# Tuning a nanobody against a DUF3297 family protein

The surface this nanobody covers, on a DUF3297 family protein from Oceanospirillaceae, combines hydrophobic strand residues, a short helical stretch and loops bearing both positive and negative charges.

Target: MSDSKPELPNHLSINPRSPHYVEACFEFDIGIRFKGKERTDVEEYNISEGWVKVASPTAKDRFGRPLLMKLKGEVEAFYK

Starting nanobody: QVQLQESGGGLVQPGGSLRLSCAASGSTFNIYNEGWYRQAPGKQRELVAAITYDGEEYYADSVKGRFTISRDNAKNTVYLQMNSLKPEDTAVYYCTARASSFRRNYWGQGTQVTVSS

In silico complex, binder last:
Amino acid sequence: MSDSKPELPNHLSINPRSPHYVEACFEFDIGIRFKGKERTDVEEYNISEGWVKVASPTAKDRFGRPLLMKLKGEVEAFYK
Amino acid sequence: QVQLQESGGGLVQPGGSLRLSCAASGSTFNIYNEGWYRQAPGKQRELVAAITYDGEEYYADSVKGRFTISRDNAKNTVYLQMNSLKPEDTAVYYCTARASSFRRNYWGQGTQVTVSS
Repeated sequence: MSDSKPELPNHLSINPRSPHYVEACFEFDIGIRFKGKERTDVEEYNISEGWVKVASPTAKDRFGRPLLMKLKGEVEAFYK
Repeated sequence: QVQLQESGGGLVQPGGSLRLSCAASGSTFNIYNEGWYRQAPGKQRELVAAITYDGEEYYADSVKGRFTISRDNAKNTVYLQMNSLKPEDTAVYYCTARASSFRRNYWGQGTQVTVSS
């Protein structure tokens, strides 16, 4: 009974420092669909607020870290 | 797939040092996050240290100032330098990696660290 996949939360981050990081979810592969299309570059999502954060492949902040870009739109999260 | 192999554990006296290594093999081109967890008998597994793909480092409060995580991308290897070891650091240490953003974590088999006089 306790061995089933956890429900994917409304808000989830891949960053272990984030309060929205849930380790148990990452025992399984997770897919994210944004505006109906699967994306593989999402680092954080919120379903009810309707956004994802993605790392820019080329843009960096002043510390050399990839900029995170918040994109507004419909979000679906699912186990693969 | 990614395979992870830990090494460097062992028995050490309080105040001593160990360096753990985690060698990654397989499809390692897109490693996004790597970390070290530990689990002592009868306790929950806890995050010890982590390093993101952009180099940001995280440490549990219990190890700050004593442990250092680092990565050698040429060798696909992550290190945990553990200094000033205490008996409460005794645990099995596991390395982890995630090969893409929301893919599952890969886990090593673990390496025992025992700190005892």

Every structure here is computed, and each effect reflects a model's assessment of the interface, not a measurement. Numbering runs sequentially along each chain, without an antibody scheme. Each mutant is made from the best design so far and compared with it.

## 1. Position 104, tryptophan

The first mutation is R to W at position 104, in the nanobody's CDR3. The starting design has no reliable placement, so R104 has no assignable partners. Predicted affinity decreases. The mutant's placement is also uncertain, leaving the loss unexplained, and R104 stays.

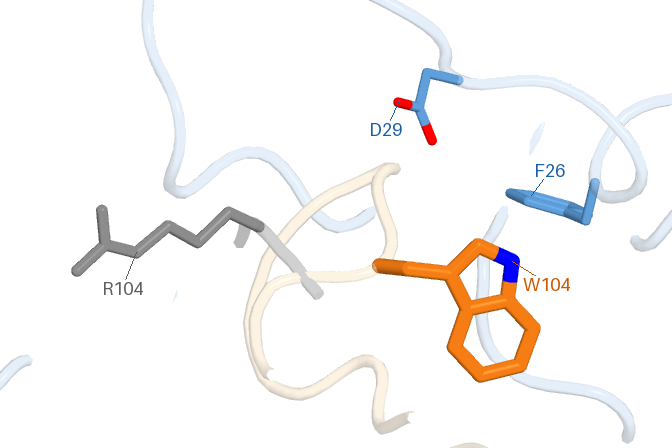
R to W at position 104 near target F26 and D29, with the old binder overlaid on the new pose (old side chain gray, new orange, target blue). Each close-up shows one of several predicted models, with close polar atoms joined by dashes; the description keeps to bonds found in a majority of the models.

## 2. Position 105, threonine

Next door comes N to T at position 105, whose contacts are likewise unknown. This mutant comes out ahead in the prediction and is carried forward. The nanobody now has a defined pose, with a main-chain hydrogen bond between T105 and target F26. Since that bond uses no side chain, threonine may help indirectly by shaping the loop.

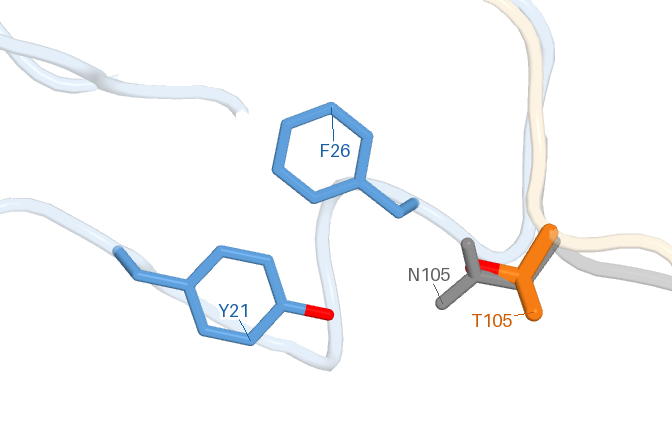
N to T at position 105, with target Y21 and F26.

## 3. Position 99, proline

A to P at position 99 alters a CDR3 residue that grazes target I14. The mutation is computed to be unfavorable. P99 makes no consistent contact with the target, and its ring may restrict the backbone in a way that suits this loop poorly.

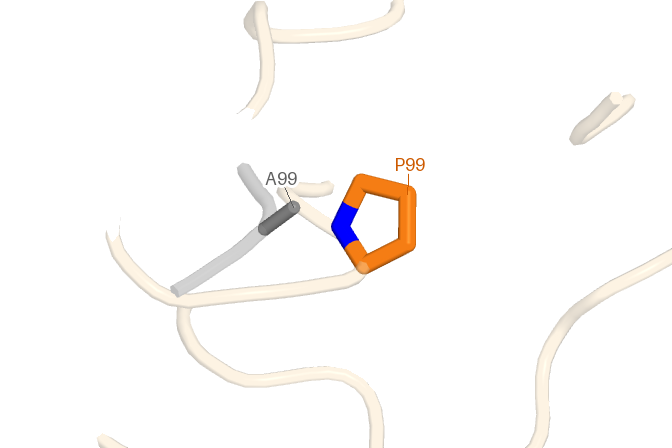
A to P at position 99, with the old binder overlaid on the new pose and no target residue close enough to draw.

## 4. Position 101, leucine

The nanobody's S101 lightly contacts target I14, T40 and V42. Changing S to L at position 101 is expected to reduce affinity. The pose becomes uncertain, perhaps because leucine needs more room than this spot offers.

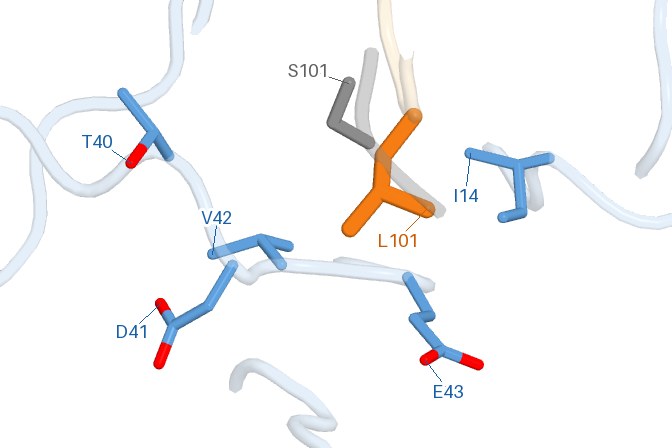
S to L at position 101, with target I14, T40, V42 and E43.

## 5. Position 104, leucine

With a pose available, R104 can be seen resting against target F28 and D29, forming both a salt bridge and a backbone hydrogen bond with D29. R to L at position 104 is predicted to destabilize the complex greatly. No dependable pose remains. Leucine, like tryptophan earlier, cannot pair with aspartate's negative charge, which may explain both losses.

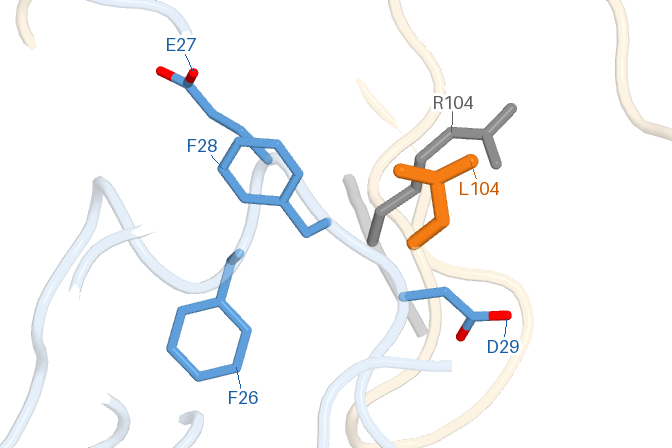
R to L at position 104, with target F26, E27, F28 and D29.

## 6. Position 98, isoleucine

R to I at position 98 replaces a CDR3 arginine that lies against target F26. Predicted affinity decreases sharply, and the model cannot settle on a placement. A hydrophobic residue seems a natural partner for phenylalanine, but isoleucine may lack the necessary reach or polar tip.

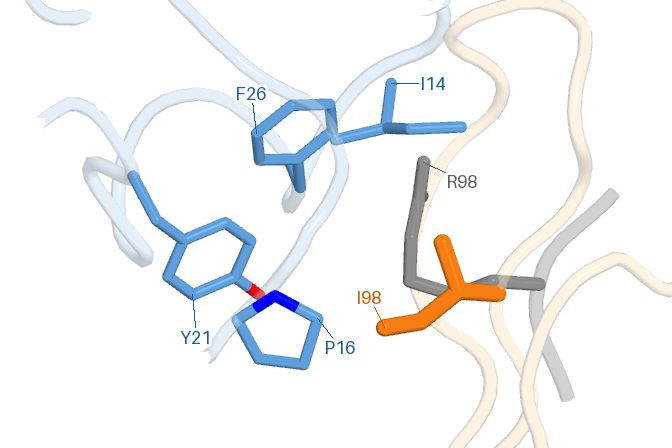
R to I at position 98, with target I14, P16, Y21 and F26.

## 7. Position 105, isoleucine

T to I at position 105 changes the residue whose backbone bonds to target F26. The mutant comes out far behind in the prediction and has no clear pose. Both residues branch at the beta carbon, so branching alone is apparently insufficient. Threonine's smaller size or hydroxyl may matter.

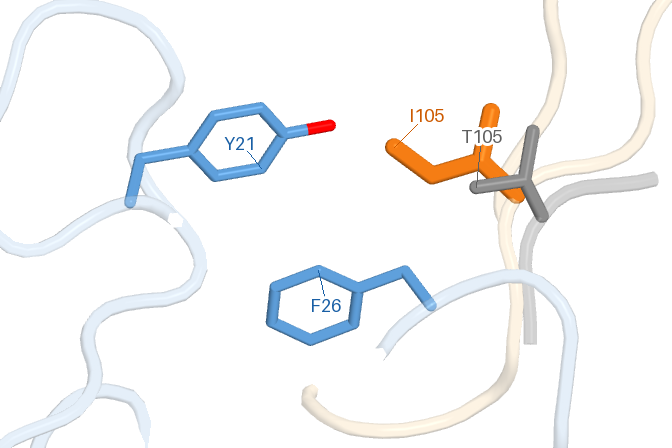
T to I at position 105, with target Y21 and F26.

## 8. Position 32, aspartate

In CDR1, Y32 brushes target I14 and N15. Y to D at position 32 is computed to be strongly unfavorable, and the placement becomes unreliable. Such light contacts hardly explain the loss, though a new negative charge near target E43 could contribute.

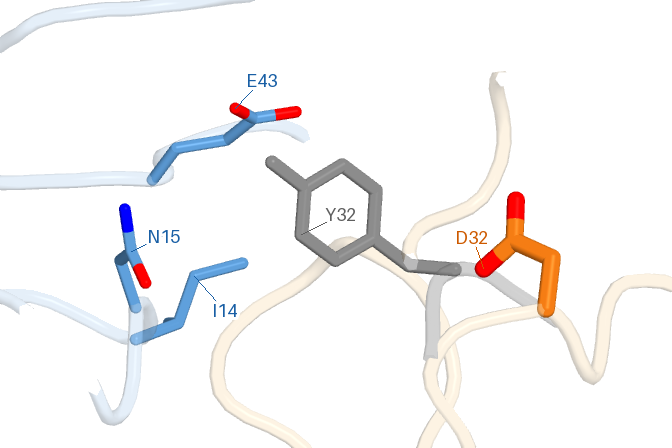
Y to D at position 32, with target I14, N15 and E43.

## 9. Position 58, leucine

Y to L at position 58 removes a CDR2 ring that leans against target R17. Predicted affinity is essentially unchanged. L58 only skims R17, suggesting that close packing here contributes little. With no clear gain, tyrosine stays.

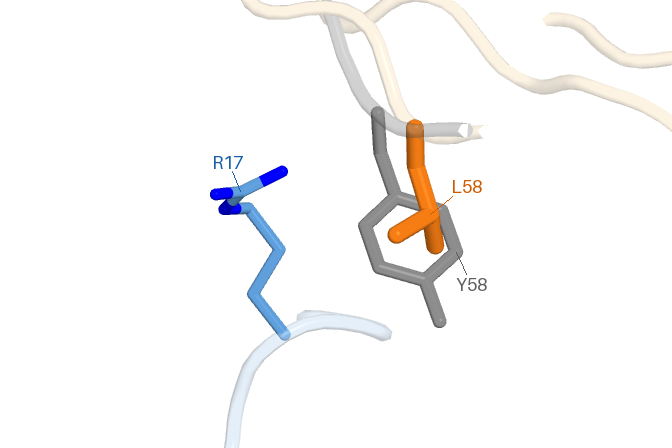
Y to L at position 58, with target R17.

## 10. Position 32, phenylalanine

Y to F at position 32 removes only the hydroxyl from the tyrosine that grazes target I14 and N15. The mutation is expected to reduce affinity. The pose is again uncertain, although the predicted loss is smaller than with aspartate. Both ring and hydroxyl therefore seem to contribute.

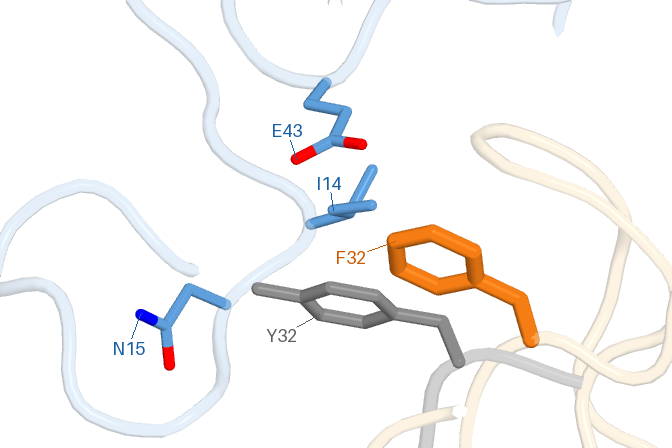
Y to F at position 32, with target I14, N15 and E43.

## 11. Position 98, serine

R to S at position 98 puts a small polar residue where arginine meets target F26. This is predicted to destabilize the complex severely, and no trustworthy pose emerges. Polarity without length or charge appears inadequate.

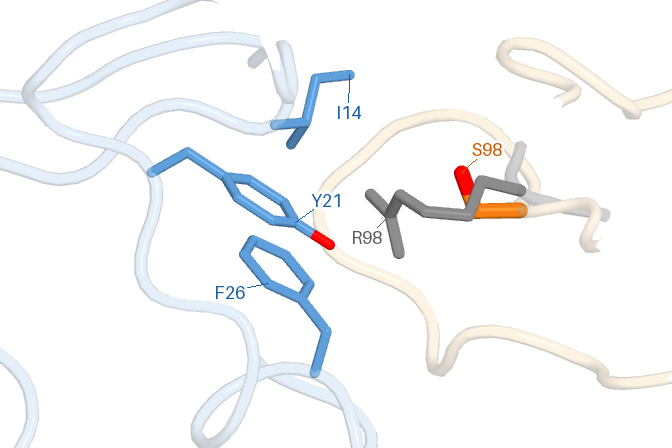
R to S at position 98, with target I14, Y21 and F26.

## 12. Position 105, leucine

T to L at position 105 revisits the site of the main-chain bond to target F26. The mutant comes out behind in the prediction, with its placement unresolved. Threonine outperforms asparagine, isoleucine and leucine, which suggests that the site prefers a compact side chain with a hydroxyl.

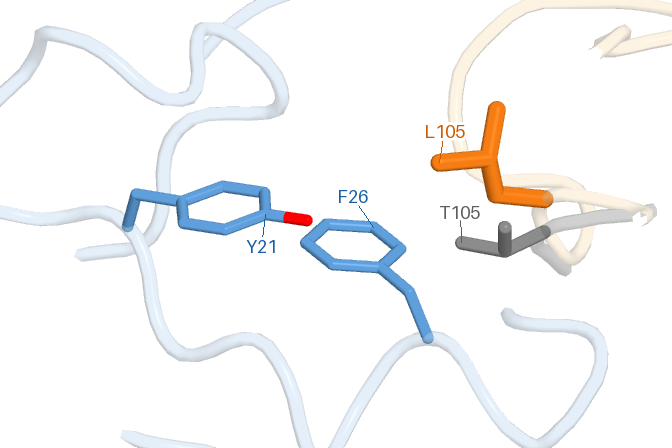
T to L at position 105, with target Y21 and F26.

## 13. Position 102, tyrosine

F102 in CDR3 nestles among target L12, S13, I14, F26, I30, I32, V42, E43, E44 and Y45, and shares a main-chain hydrogen bond with I30. With F to Y at position 102, predicted affinity decreases steeply. The pose loses definition. The added hydroxyl probably crowds this largely hydrophobic pocket or is buried without a partner.

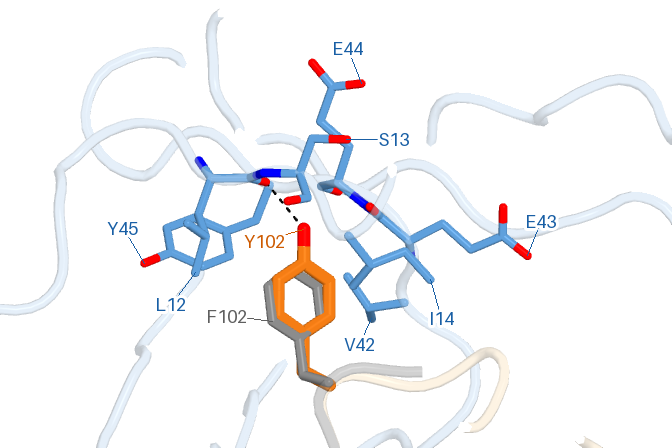
F to Y at position 102, with target L12, I14, V42 and Y45 among the residues drawn.

## 14. Position 102, asparagine

F to N at position 102 swaps the ring in that same target pocket for a small amide. The mutation is computed to be highly unfavorable, and the model finds no convincing placement. Asparagine would likely leave a cavity while burying polar atoms among nonpolar neighbors.

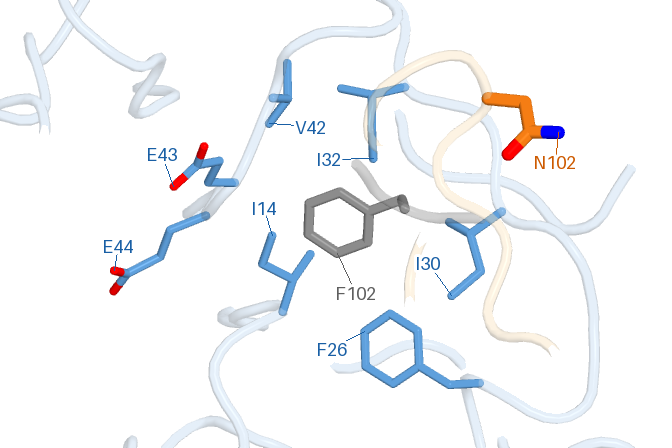
F to N at position 102, overlaid on the earlier design's pose, with target I14, F26, I30, I32 and V42 among the residues drawn.

## 15. Position 98, methionine

R to M at position 98 offers target F26 a long, flexible, uncharged neighbor in place of arginine. It is expected to reduce affinity greatly, and the pose is doubtful. Since isoleucine and serine fare similarly, the guanidinium group probably matters, through its charge, hydrogen bonding or stacking on the ring.

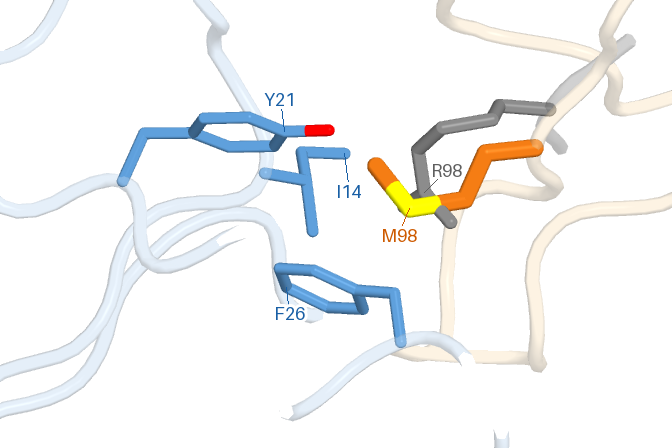
R to M at position 98, with target I14, Y21 and F26.

## 16. Position 54, tyrosine

D to Y at position 54 changes a CDR2 residue in glancing contact with target F63 and R65. The mutation is predicted to stabilize the complex, and it joins T105 in the best design so far. Y54 lies against target R65 and P66. Its broad ring probably offers more useful surface than aspartate, whose charge had formed no salt bridge.

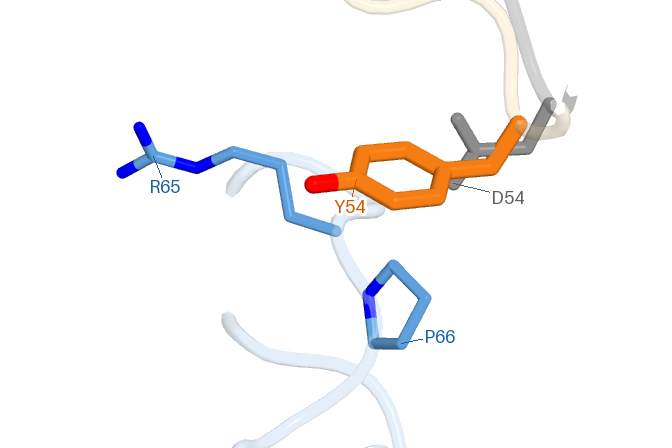
D to Y at position 54, with target R65 and P66 and the old binder overlaid on the new pose.

## 17. Position 102, leucine

F to L at position 102 puts a smaller hydrophobic residue into the target pocket that phenylalanine fills. The mutant comes out behind in the prediction. L102 keeps the bond to I30 and contacts with I14, F26, I30, I32 and V42, but loses L12, E43, E44 and Y45. The nanobody's Y32 gains contact with target E43. Leucine seems to have suitable chemistry but too little volume.

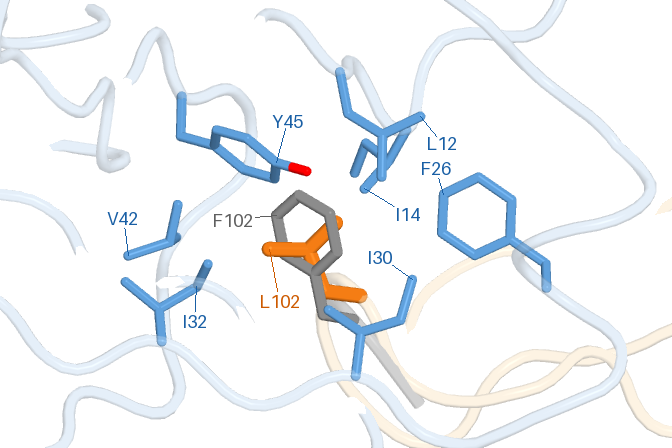
F to L at position 102, with target L12, I14, F26, I30, I32, V42 and Y45.

## 18. Position 33, glutamate

N to E at position 33 alters a CDR1 residue that just reaches target I14. Predicted affinity increases greatly, and the mutation is kept. E33 rests against target P16 and forms a salt bridge with R17, while the nanobody's Y32 gains a hydrogen bond to target N15. These polar contacts likely outweigh the packing lost between nanobody L47, Y54 and R98 and target P16, P66 and I14, respectively.

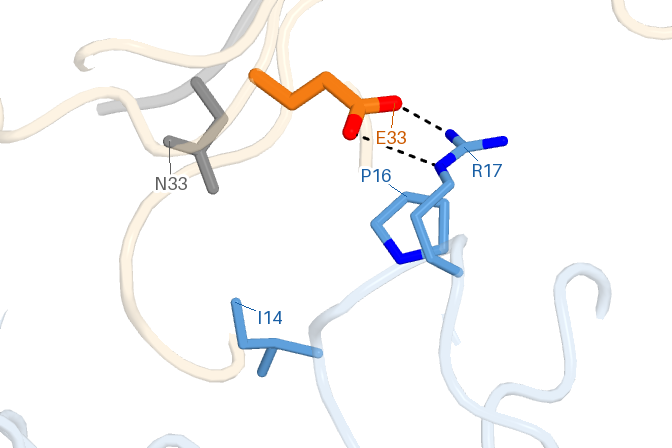
N to E at position 33, with target I14, P16 and R17.

## What the predictions favor

The best design overall carries N to T at position 105, D to Y at position 54 and N to E at position 33. It comes out far ahead of the start in the prediction, with a confidently modelled interface.

Final nanobody: QVQLQESGGGLVQPGGSLRLSCAASGSTFNIYEEGWYRQAPGKQRELVAAITYYGEEYYADSVKGRFTISRDNAKNTVYLQMNSLKPEDTAVYYCTARASSFRRTYWGQGTQVTVSS

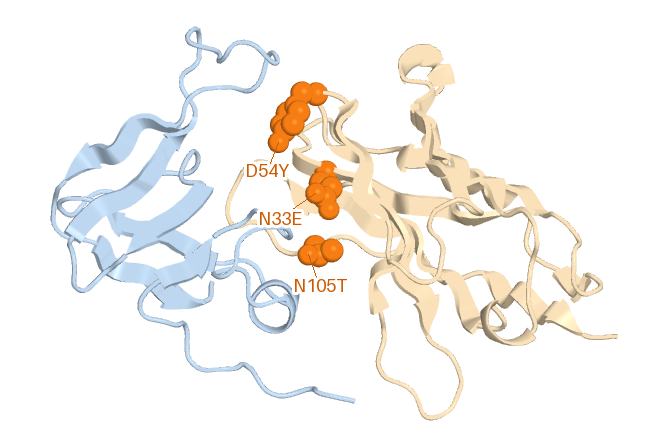
The final complex, with the target pale blue, the nanobody pale orange and the mutated side chains as orange spheres.

In CDR3, the predictions favor phenylalanine at 102 to fill the target's hydrophobic pocket, arginine at 104 to pair with target D29, and threonine at 105, whose backbone bonds to target F26. Position 98 needs arginine, which in the final model touches F26 and hydrogen-bonds to the backbone of target I14.

In CDR1 and CDR2, they favor tyrosine at 32 beside target N15, glutamate at 33 opposite R17, and tyrosine at 54 against R65. Position 58 tolerates leucine. Nanobody R45, Y53 and E56 meet target E23, P66 and R65, respectively, but their contributions are untested.

The predictions argue against polar or smaller residues at 102, uncharged replacements for R98 or R104, larger hydrophobic residues at 101 or 105, proline at 99, and aspartate or phenylalanine at 32.